The target was a DUF2750 domain-containing protein from Paracoccaceae.

Target sequence: MKQDYVKNALQAAGFCGIDEDGGVIFARVAAQAPEFRVEAHEGGWRLVLPWNVRPPEEAMEDWNARMGVARMEIRQGEAALVMPWGGAEDLPRWAALAAEAEAHFIRWRRGRRPAEGM

Starting binder, the first template: MTPEERQRALAEEAKELIIELARAGLPPEEYRRLYDRLQDVLDELGDETVLRVQYFFNDVYRYIGKGPEGYEEIRRLAAQ

Modelled complex:
Amino acid sequence: MKQDYVKNALQAAGFCGIDEDGGVIFARVAAQAPEFRVEAHEGGWRLVLPWNVRPPEEAMEDWNARMGVARMEIRQGEAALVMPWGGAEDLPRWAALAAEAEAHFIRWRRGRRPAEGM
Amino acid sequence: MTPEERQRALAEEAKELIIELARAGLPPEEYRRLYDRLQDVLDELGDETVLRVQYFFNDVYRYIGKGPEGYEEIRRLAAQ
């Protein structure tokens, strides 16, 4: 699958800020939304939103058990929300899941005591 | 220092920590120390500020390791 196909699909879905650098495609769900990337992965593509903190393991497990298709993963010590590219029809779902992940992990910070190893 | 001034100072520290953590080649012990400090700083910030710092992280991530031009873009984004 070529970069042009991915870029055209993102444009058709109404995403913006679409750019390419080093074989990675960048986009935003909307102008004020955080930038995410589309990366080559195992002969296909995947959507990636880097996360600036490592959520507690419990929060990642809870998310991953409930959401299924977009997973919070640790990549080289850093957390990211990751979803396989299944085609242009999955892009509205990616946008919704990115918003849900944001709300989910903020809730865990507000509701959790800062307790080591608990 | 007012609570608002403290929140802004912590938010700026979080941004600087993100830039440092994203540098290639950090020794593991330095990474862990900076990562731990970043978590402590984020724990003191309100939810909206944590999200702004996350959005900054996303905006600078692709410029990390791009030399002087990448650094200038990171500093420009940090000033927003």

Every structure and every verdict on binding came from a computed model of the interface, not from measurement.

## Design 1: Positions 35 and 62

Binder tyrosine 35 was changed to glutamine, and arginine 62 to histidine. In helix 2, Tyr35 had rested against target Arg54 and hydrogen-bonded to its backbone. In helix 3, Arg62 had formed salt bridges with target Asp19 and Glu35 while lying against Phe26.

Predicted binding was essentially unchanged, and the template was kept. Gln35 only grazed the target, but His62 still met Phe26 and hydrogen-bonded to Glu35, suggesting that a polar ring could do part of arginine's work.

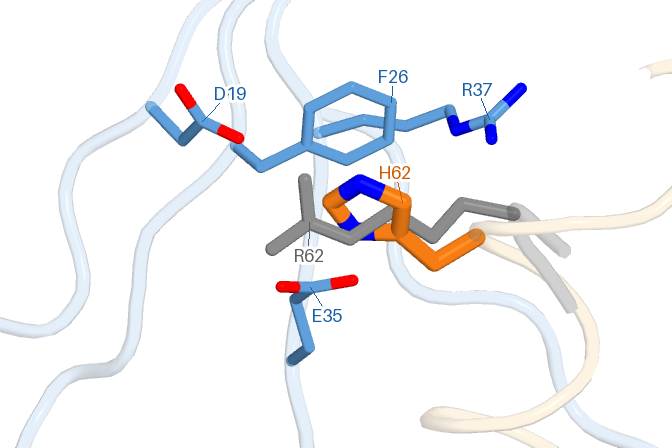
Arginine 62 (gray) to histidine (orange), with target Asp19, Phe26, Glu35 and Arg37 (blue). In every panel, a dashed line is a polar contact in that particular model; the text counts only contacts that most of the models share.

## Design 2: Positions 54 and 57

In binder helix 3, glutamine 54 was changed to asparagine, and phenylalanine 57 to tyrosine. Both had contacted the target stretch from Pro50 to Asn52, where Gln54 made two backbone hydrogen bonds.

The pair was predicted to leave binding much as it was, and neither change was retained. Asn54 kept the bond to target Asn52, while Tyr57 added one to target Glu78. Preserving an amide and an aromatic ring probably limited the disturbance.

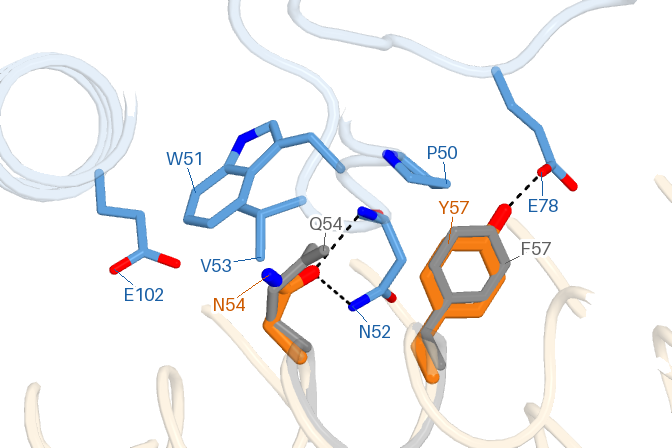
Glutamine 54 to asparagine and phenylalanine 57 to tyrosine, with target Pro50, Trp51, Asn52 and Glu78.

## Design 3: Positions 51 and 54

The binder's changes were leucine 51 to isoleucine and glutamine 54 to glutamate. Leu51, in helix 3, had lain against target Glu102 and Ile106, while Gln54 bonded to the target backbone.

Together they were predicted to diminish binding and were dropped. No reliable bound arrangement emerged. Glutamate lacks the amide's hydrogen-bond donor, a plausible handicap beside backbone carbonyls, but its effect could not be separated from that of isoleucine.

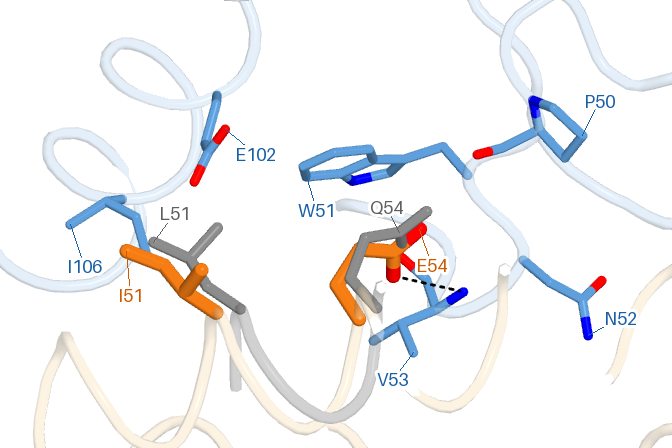
Leucine 51 to isoleucine and glutamine 54 to glutamate, with target Pro50, Asn52, Glu102 and Ile106.

## Design 4: Positions 53 and 66

Binder valine 53 was changed to leucine, and lysine 66 to arginine. Val53, in helix 3, had only brushed target Asn52; Lys66, in a loop, had formed a salt bridge with target Asp21.

This combination was predicted to diminish binding, so the template stood. Arg66 kept the salt bridge, Leu53 made no lasting contact, and binder Tyr61 lost its hydrogen bond to target Glu78. That loss may have contributed, although neither change could be singled out.

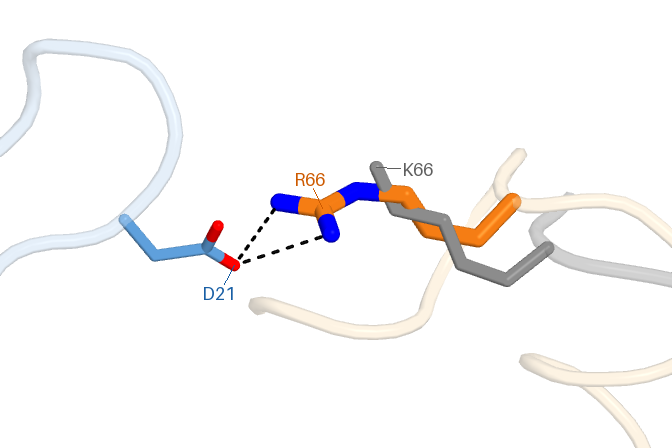
Lysine 66 to arginine beside target Asp21, with the old binder superimposed on the new pose.

## Design 5: Position 57

Binder phenylalanine 57 was changed to valine, removing the ring that had covered target Pro50, Trp51 and Asn52.

The change was predicted to diminish binding sharply and was discarded. The binder could no longer be placed with confidence. Since tyrosine had been tolerated in design 2, the site probably needed a broad aromatic surface, which the short, branched valine could not supply.

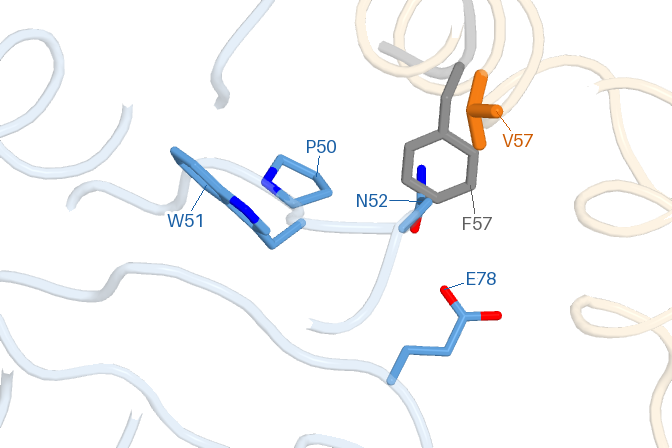
Phenylalanine 57 to valine, with target Pro50, Trp51, Asn52 and Glu78.

## Design 6: Position 61

In binder helix 3, tyrosine 61 was changed to serine. Its ring had leaned on target Arg37 and Pro50, and it had hydrogen-bonded to Glu78.

Predicted binding held about level, and the template remained. Ser61 formed a hydrogen bond to target Arg37, perhaps offsetting the lost packing. Unlike the ring one turn earlier, this one appeared dispensable.

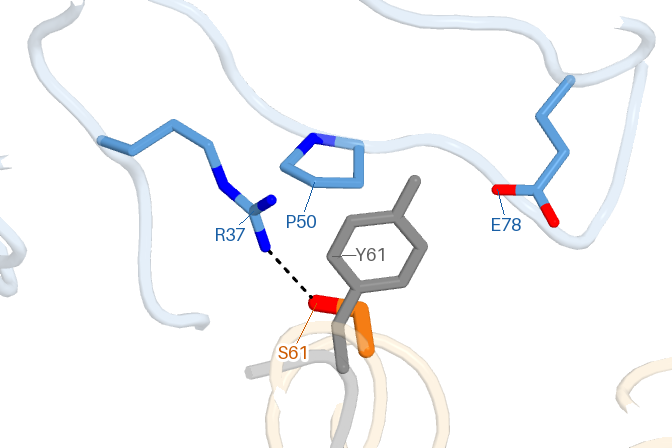
Tyrosine 61 to serine, with target Arg37, Pro50 and Glu78.

## Design 7: Position 62

Binder arginine 62 was changed to valine. The arginine had lain along target Phe26 and paired with Asp19 and Glu35.

Valine was predicted to diminish binding greatly and was not kept. The model gave no dependable complex. Whereas histidine had retained a polar contact, valine offered neither charge nor a side-chain hydrogen bond, which probably left the acidic patch without a partner.

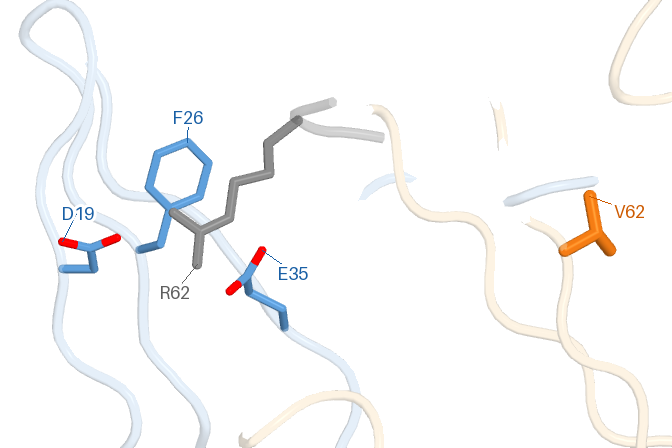
Arginine 62 to valine, superimposed on the earlier pose, with target Asp19, Phe26 and Glu35.

## Design 8: Positions 46 and 66

Two binder loop residues were changed, glycine 46 to aspartate and lysine 66 to arginine. Gly46 had made no consistent target contact, while Lys66 had paired with target Asp21.

The changes were predicted to boost binding, and this design became the template. Arg66 kept the salt bridge, and Asp46 lightly touched target Arg109. Binder Gln39 exchanged its hydrogen bond to Arg109 for bonds to the target backbone at Asn52 and Arg54, while the backbone of binder Leu42 engaged Arg109. A less flexible, acidic loop may have suited this basic region, but neither change was tested alone.

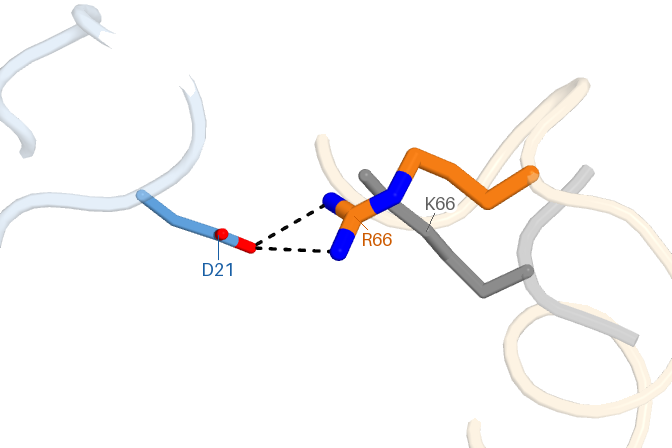
Lysine 66 to arginine, with target Asp21.

## Design 9: Positions 55 and 58

In binder helix 3, tyrosine 55 was changed to arginine, and asparagine 58 to proline. Both had touched target Pro34; Tyr55 had also hydrogen-bonded to target Glu102, and Asn58 to the backbone of target Pro50.

The pair was predicted to diminish binding severely and was set aside. Both new residues still met Pro34, and Arg55 formed a salt bridge with Glu102, but the bond to Pro50 disappeared. The new charge pair apparently could not make up for what was lost.

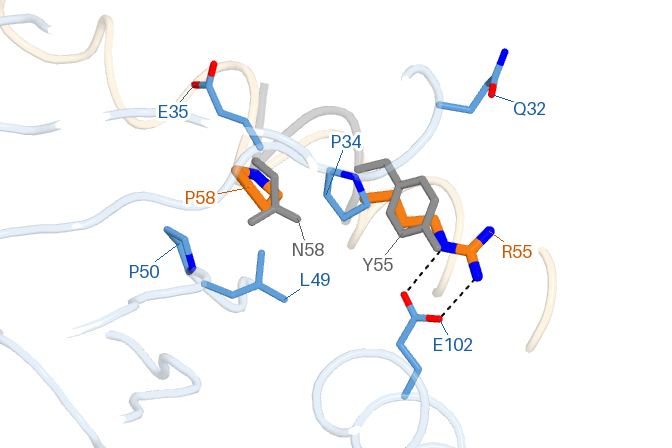
Tyrosine 55 to arginine and asparagine 58 to proline, with target Pro34, Pro50 and Glu102.

## Design 10: Position 58

Binder asparagine 58 to proline was next tested alone, replacing the partner of target Pro34 and Pro50.

It too was predicted to diminish binding steeply, and Asn58 stayed. Pro58 merely skimmed target Arg28, and binder Phe57 and Tyr61 lost packing contacts. Proline lacks the backbone hydrogen that a helix needs, so it probably distorted helix 3 and displaced its neighbors.

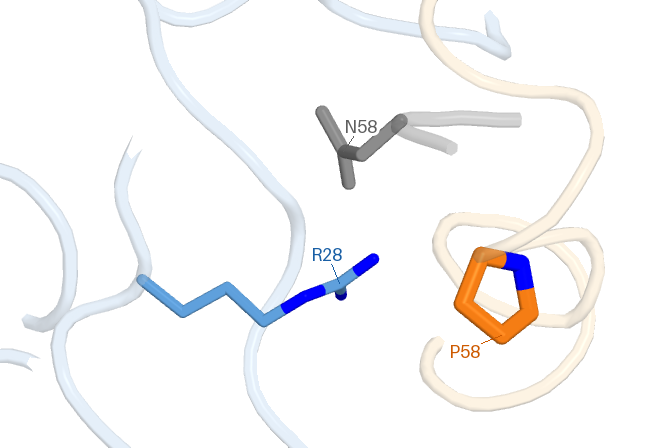
Asparagine 58 to proline near target Arg28, with the old binder superimposed on the new pose.

## Design 11: Position 55

The other half of the pair, binder tyrosine 55 to arginine, replaced the ring that had contacted target Pro34 and Glu102.

By itself, this change was also predicted to diminish binding greatly, and it was rejected. Arg55 hydrogen-bonded to the target backbone at Ala31 and Gln32 but lay close to target Arg28. Loss of the ring probably hurt, compounded here by repulsion between positive charges.

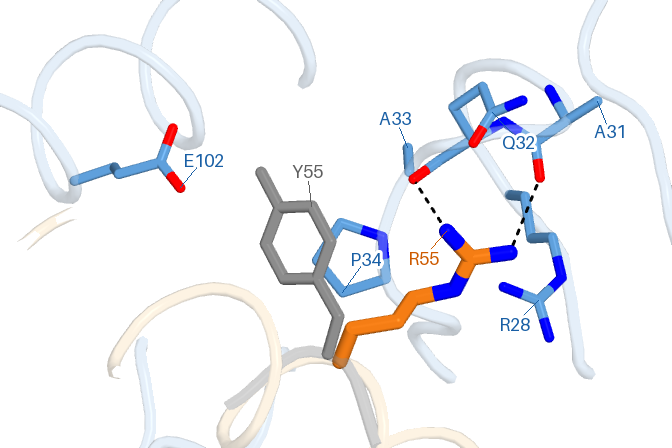
Tyrosine 55 to arginine, with target Arg28, Ala31, Gln32, Pro34 and Glu102.

## Design 12: Positions 57 and 58

Binder phenylalanine 57 to tyrosine was combined with asparagine 58 to proline. Phe57 had covered target Pro50 through Asn52, and Asn58 had engaged target Pro34 and Pro50.

The combination was predicted to diminish binding sharply, leaving the template in place. Both new residues made only glancing contacts. Proline alone had been enough for a large loss, and tyrosine evidently offered no rescue.

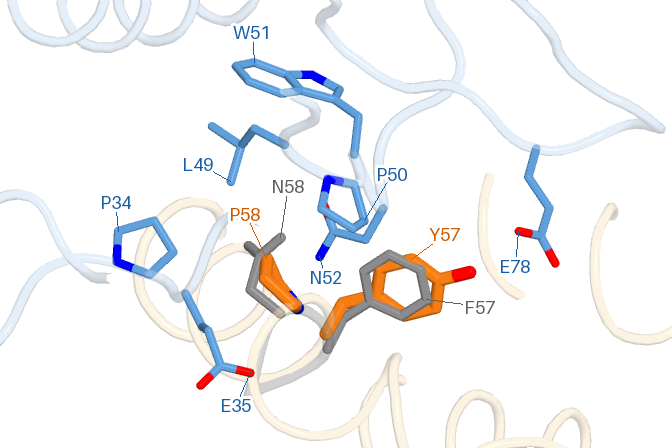
Phenylalanine 57 to tyrosine and asparagine 58 to proline, with target Pro34, Glu35, Pro50 and Asn52.

## Design 13: Position 50

In binder helix 3, valine 50 was changed to threonine. The valine had nestled against target Arg109.

Threonine was predicted to diminish binding and was not adopted. It scarcely reached Arg109, which gained a salt bridge with binder Asp43 but lost its links to binder Leu42, Leu45 and Asp47. Exchanging a methyl group for a hydroxyl may have removed a nonpolar support that positioned the arginine.

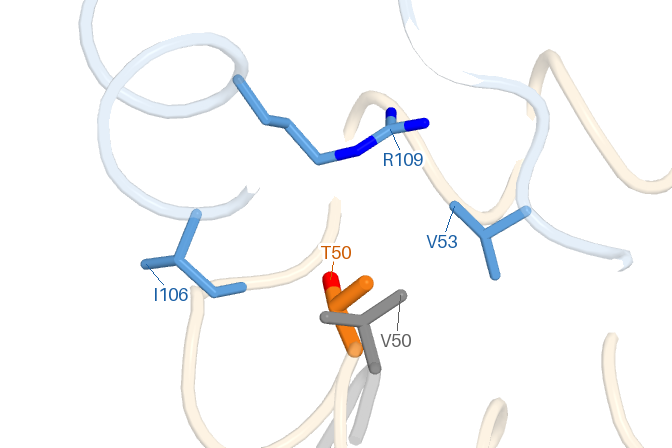
Valine 50 to threonine, with target Val53, Ile106 and Arg109.

## Design 14: Position 74

In binder helix 4, isoleucine 74 was changed to valine. Ile74 had made no sustained contact with the target.

The change was predicted to boost binding greatly, and the design became the new template. Val74 likewise stayed off the interface. Elsewhere, binder Tyr31 settled against target Glu78, and binder Arg32 and Tyr35 bonded to the target backbone at Gln76 and Asn52, respectively, while some contacts with target Pro50 and Arg110 were lost. The smaller side chain may have let the helices shift, but the contacts did not explain so large a gain.

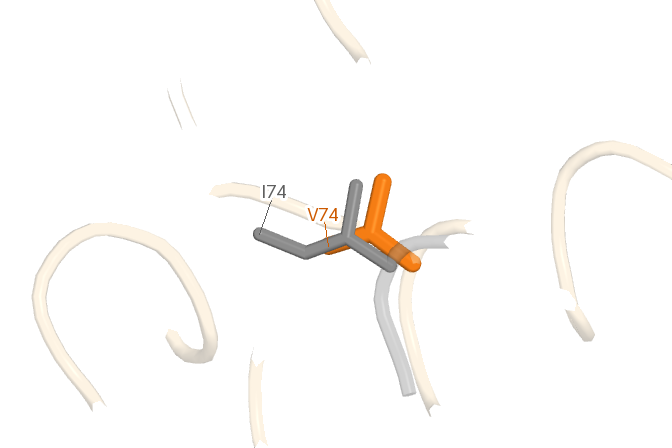
Isoleucine 74 to valine, with no target residue near enough to be shown.

## Design 15: Positions 47 and 62

Binder aspartate 47 was changed to serine, and arginine 62 to leucine. Asp47, in helix 3, had touched target Ile106 and paired with Arg109; Arg62 had engaged target Asp19, Phe26 and Glu35.

These changes were predicted to diminish binding severely and were abandoned. No trustworthy placement was found. Losing salt bridges at both ends of the helix was a likely cause, consistent with design 7, although the share due to serine remained unknown.

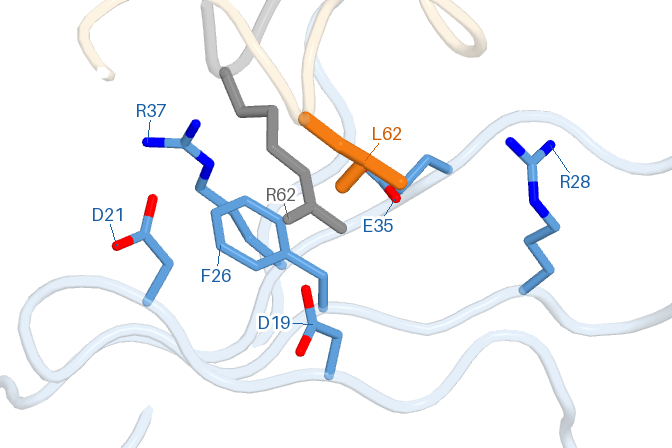
Arginine 62 to leucine, superimposed on the earlier pose, with target Asp19, Phe26 and Glu35.

## Design 16: Positions 36 and 42

In binder helix 2, aspartate 36 was changed to threonine, and leucine 42 to proline. Asp36 had hardly reached target Arg54, whereas Leu42 had pressed against target Asn52 and Val53 and bonded through its backbone to Arg109.

The pair was predicted to diminish binding and was not carried forward. Thr36 had no persistent partner. Pro42 kept Val53 and Arg109 and added a bond to target Arg113, but lost Asn52. Reduced packing or helix strain may have been responsible, though proline was not tested separately here.

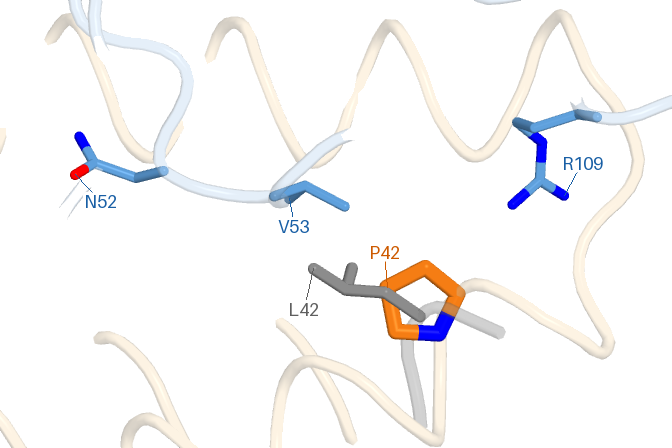
Leucine 42 to proline, with target Asn52, Val53 and Arg109.

## Design 17: Position 55

Binder tyrosine 55 was changed to phenylalanine, deleting only the hydroxyl from a residue that had touched target Pro34 and hydrogen-bonded to Glu102.

The deletion was predicted to diminish binding, so tyrosine stayed. Phe55 lay against target Gln32, Ala33 and Pro34 but no longer met Glu102. Together with the arginine result, this suggested that both ring and hydroxyl mattered.

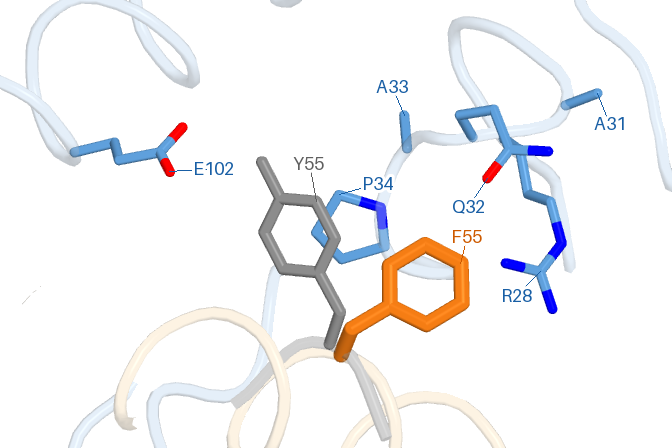
Tyrosine 55 to phenylalanine, with target Gln32, Ala33, Pro34 and Glu102.

## Design 18: Positions 58 and 66

Binder asparagine 58 was changed to glutamine, and arginine 66 to lysine. Asn58 had contacted target Pro34 and the Pro50 backbone, while Arg66 had paired with target Asp21.

The changes were predicted to make little difference to binding, and the template was retained. Gln58 preserved both contacts and also reached target Leu49, whereas Lys66 lost the salt bridge. Either amide seemed to suit position 58, although a gain there could have masked a loss at position 66.

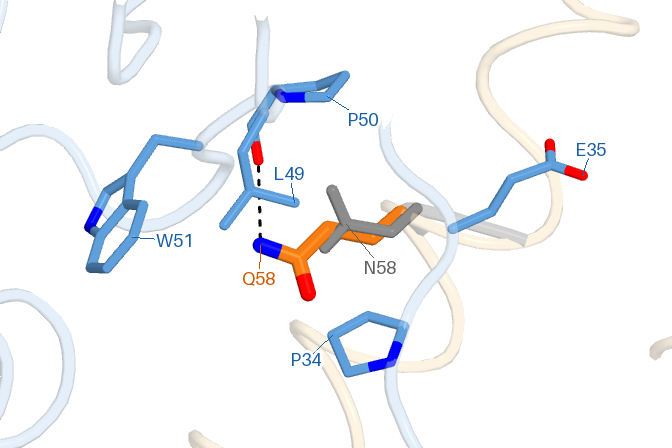
Asparagine 58 to glutamine, with target Pro34, Leu49 and Pro50.

## What the predictions favored

Design 14 was the best overall. Its three accumulated changes, glycine 46 to aspartate, lysine 66 to arginine and isoleucine 74 to valine, were together predicted to boost binding far above that of the starting binder, with a confidently modelled interface.

Final binder sequence: MTPEERQRALAEEAKELIIELARAGLPPEEYRRLYDRLQDVLDELDDETVLRVQYFFNDVYRYIGRGPEGYEEVRRLAAQ

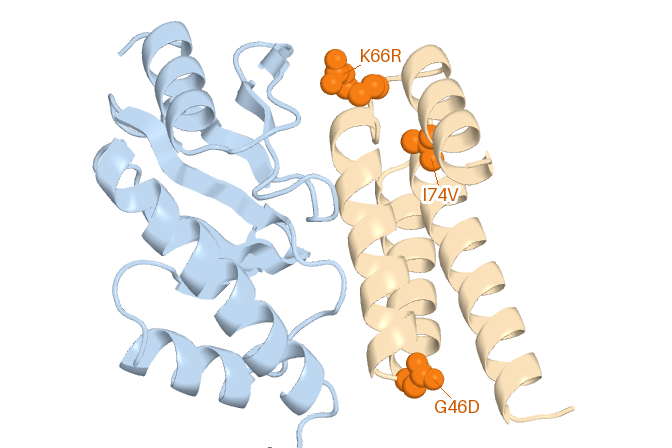
The final complex, with the target pale blue, the binder pale orange and the changed side chains as orange spheres.

The predictions favored an intact binder helix 3 at the center of the interface. It needed an aromatic ring at position 57 against target Asn52, and tyrosine at 55 to contact both target Pro34 and Glu102. Neutral amides at binder positions 54 and 58 suited the target backbone from Pro50 to Val53. Binder position 62 called for a hydrogen-bond donor, arginine or possibly histidine, facing target Phe26 and the neighboring acids.

Around target Ile106 and Arg109, the favored binder had nonpolar Val50 and Leu51 beside acidic Asp46 and Asp47, while Gln39 and Leu42 of helix 2 held target Asn52 through Arg54. Binder position 61 tolerated a small polar residue, and valine was preferred to isoleucine at 74, away from the interface. The predictions argued against proline in the contacting helices, aliphatic residues at 57 or 62, arginine or phenylalanine at 55, and a polar side chain at 50.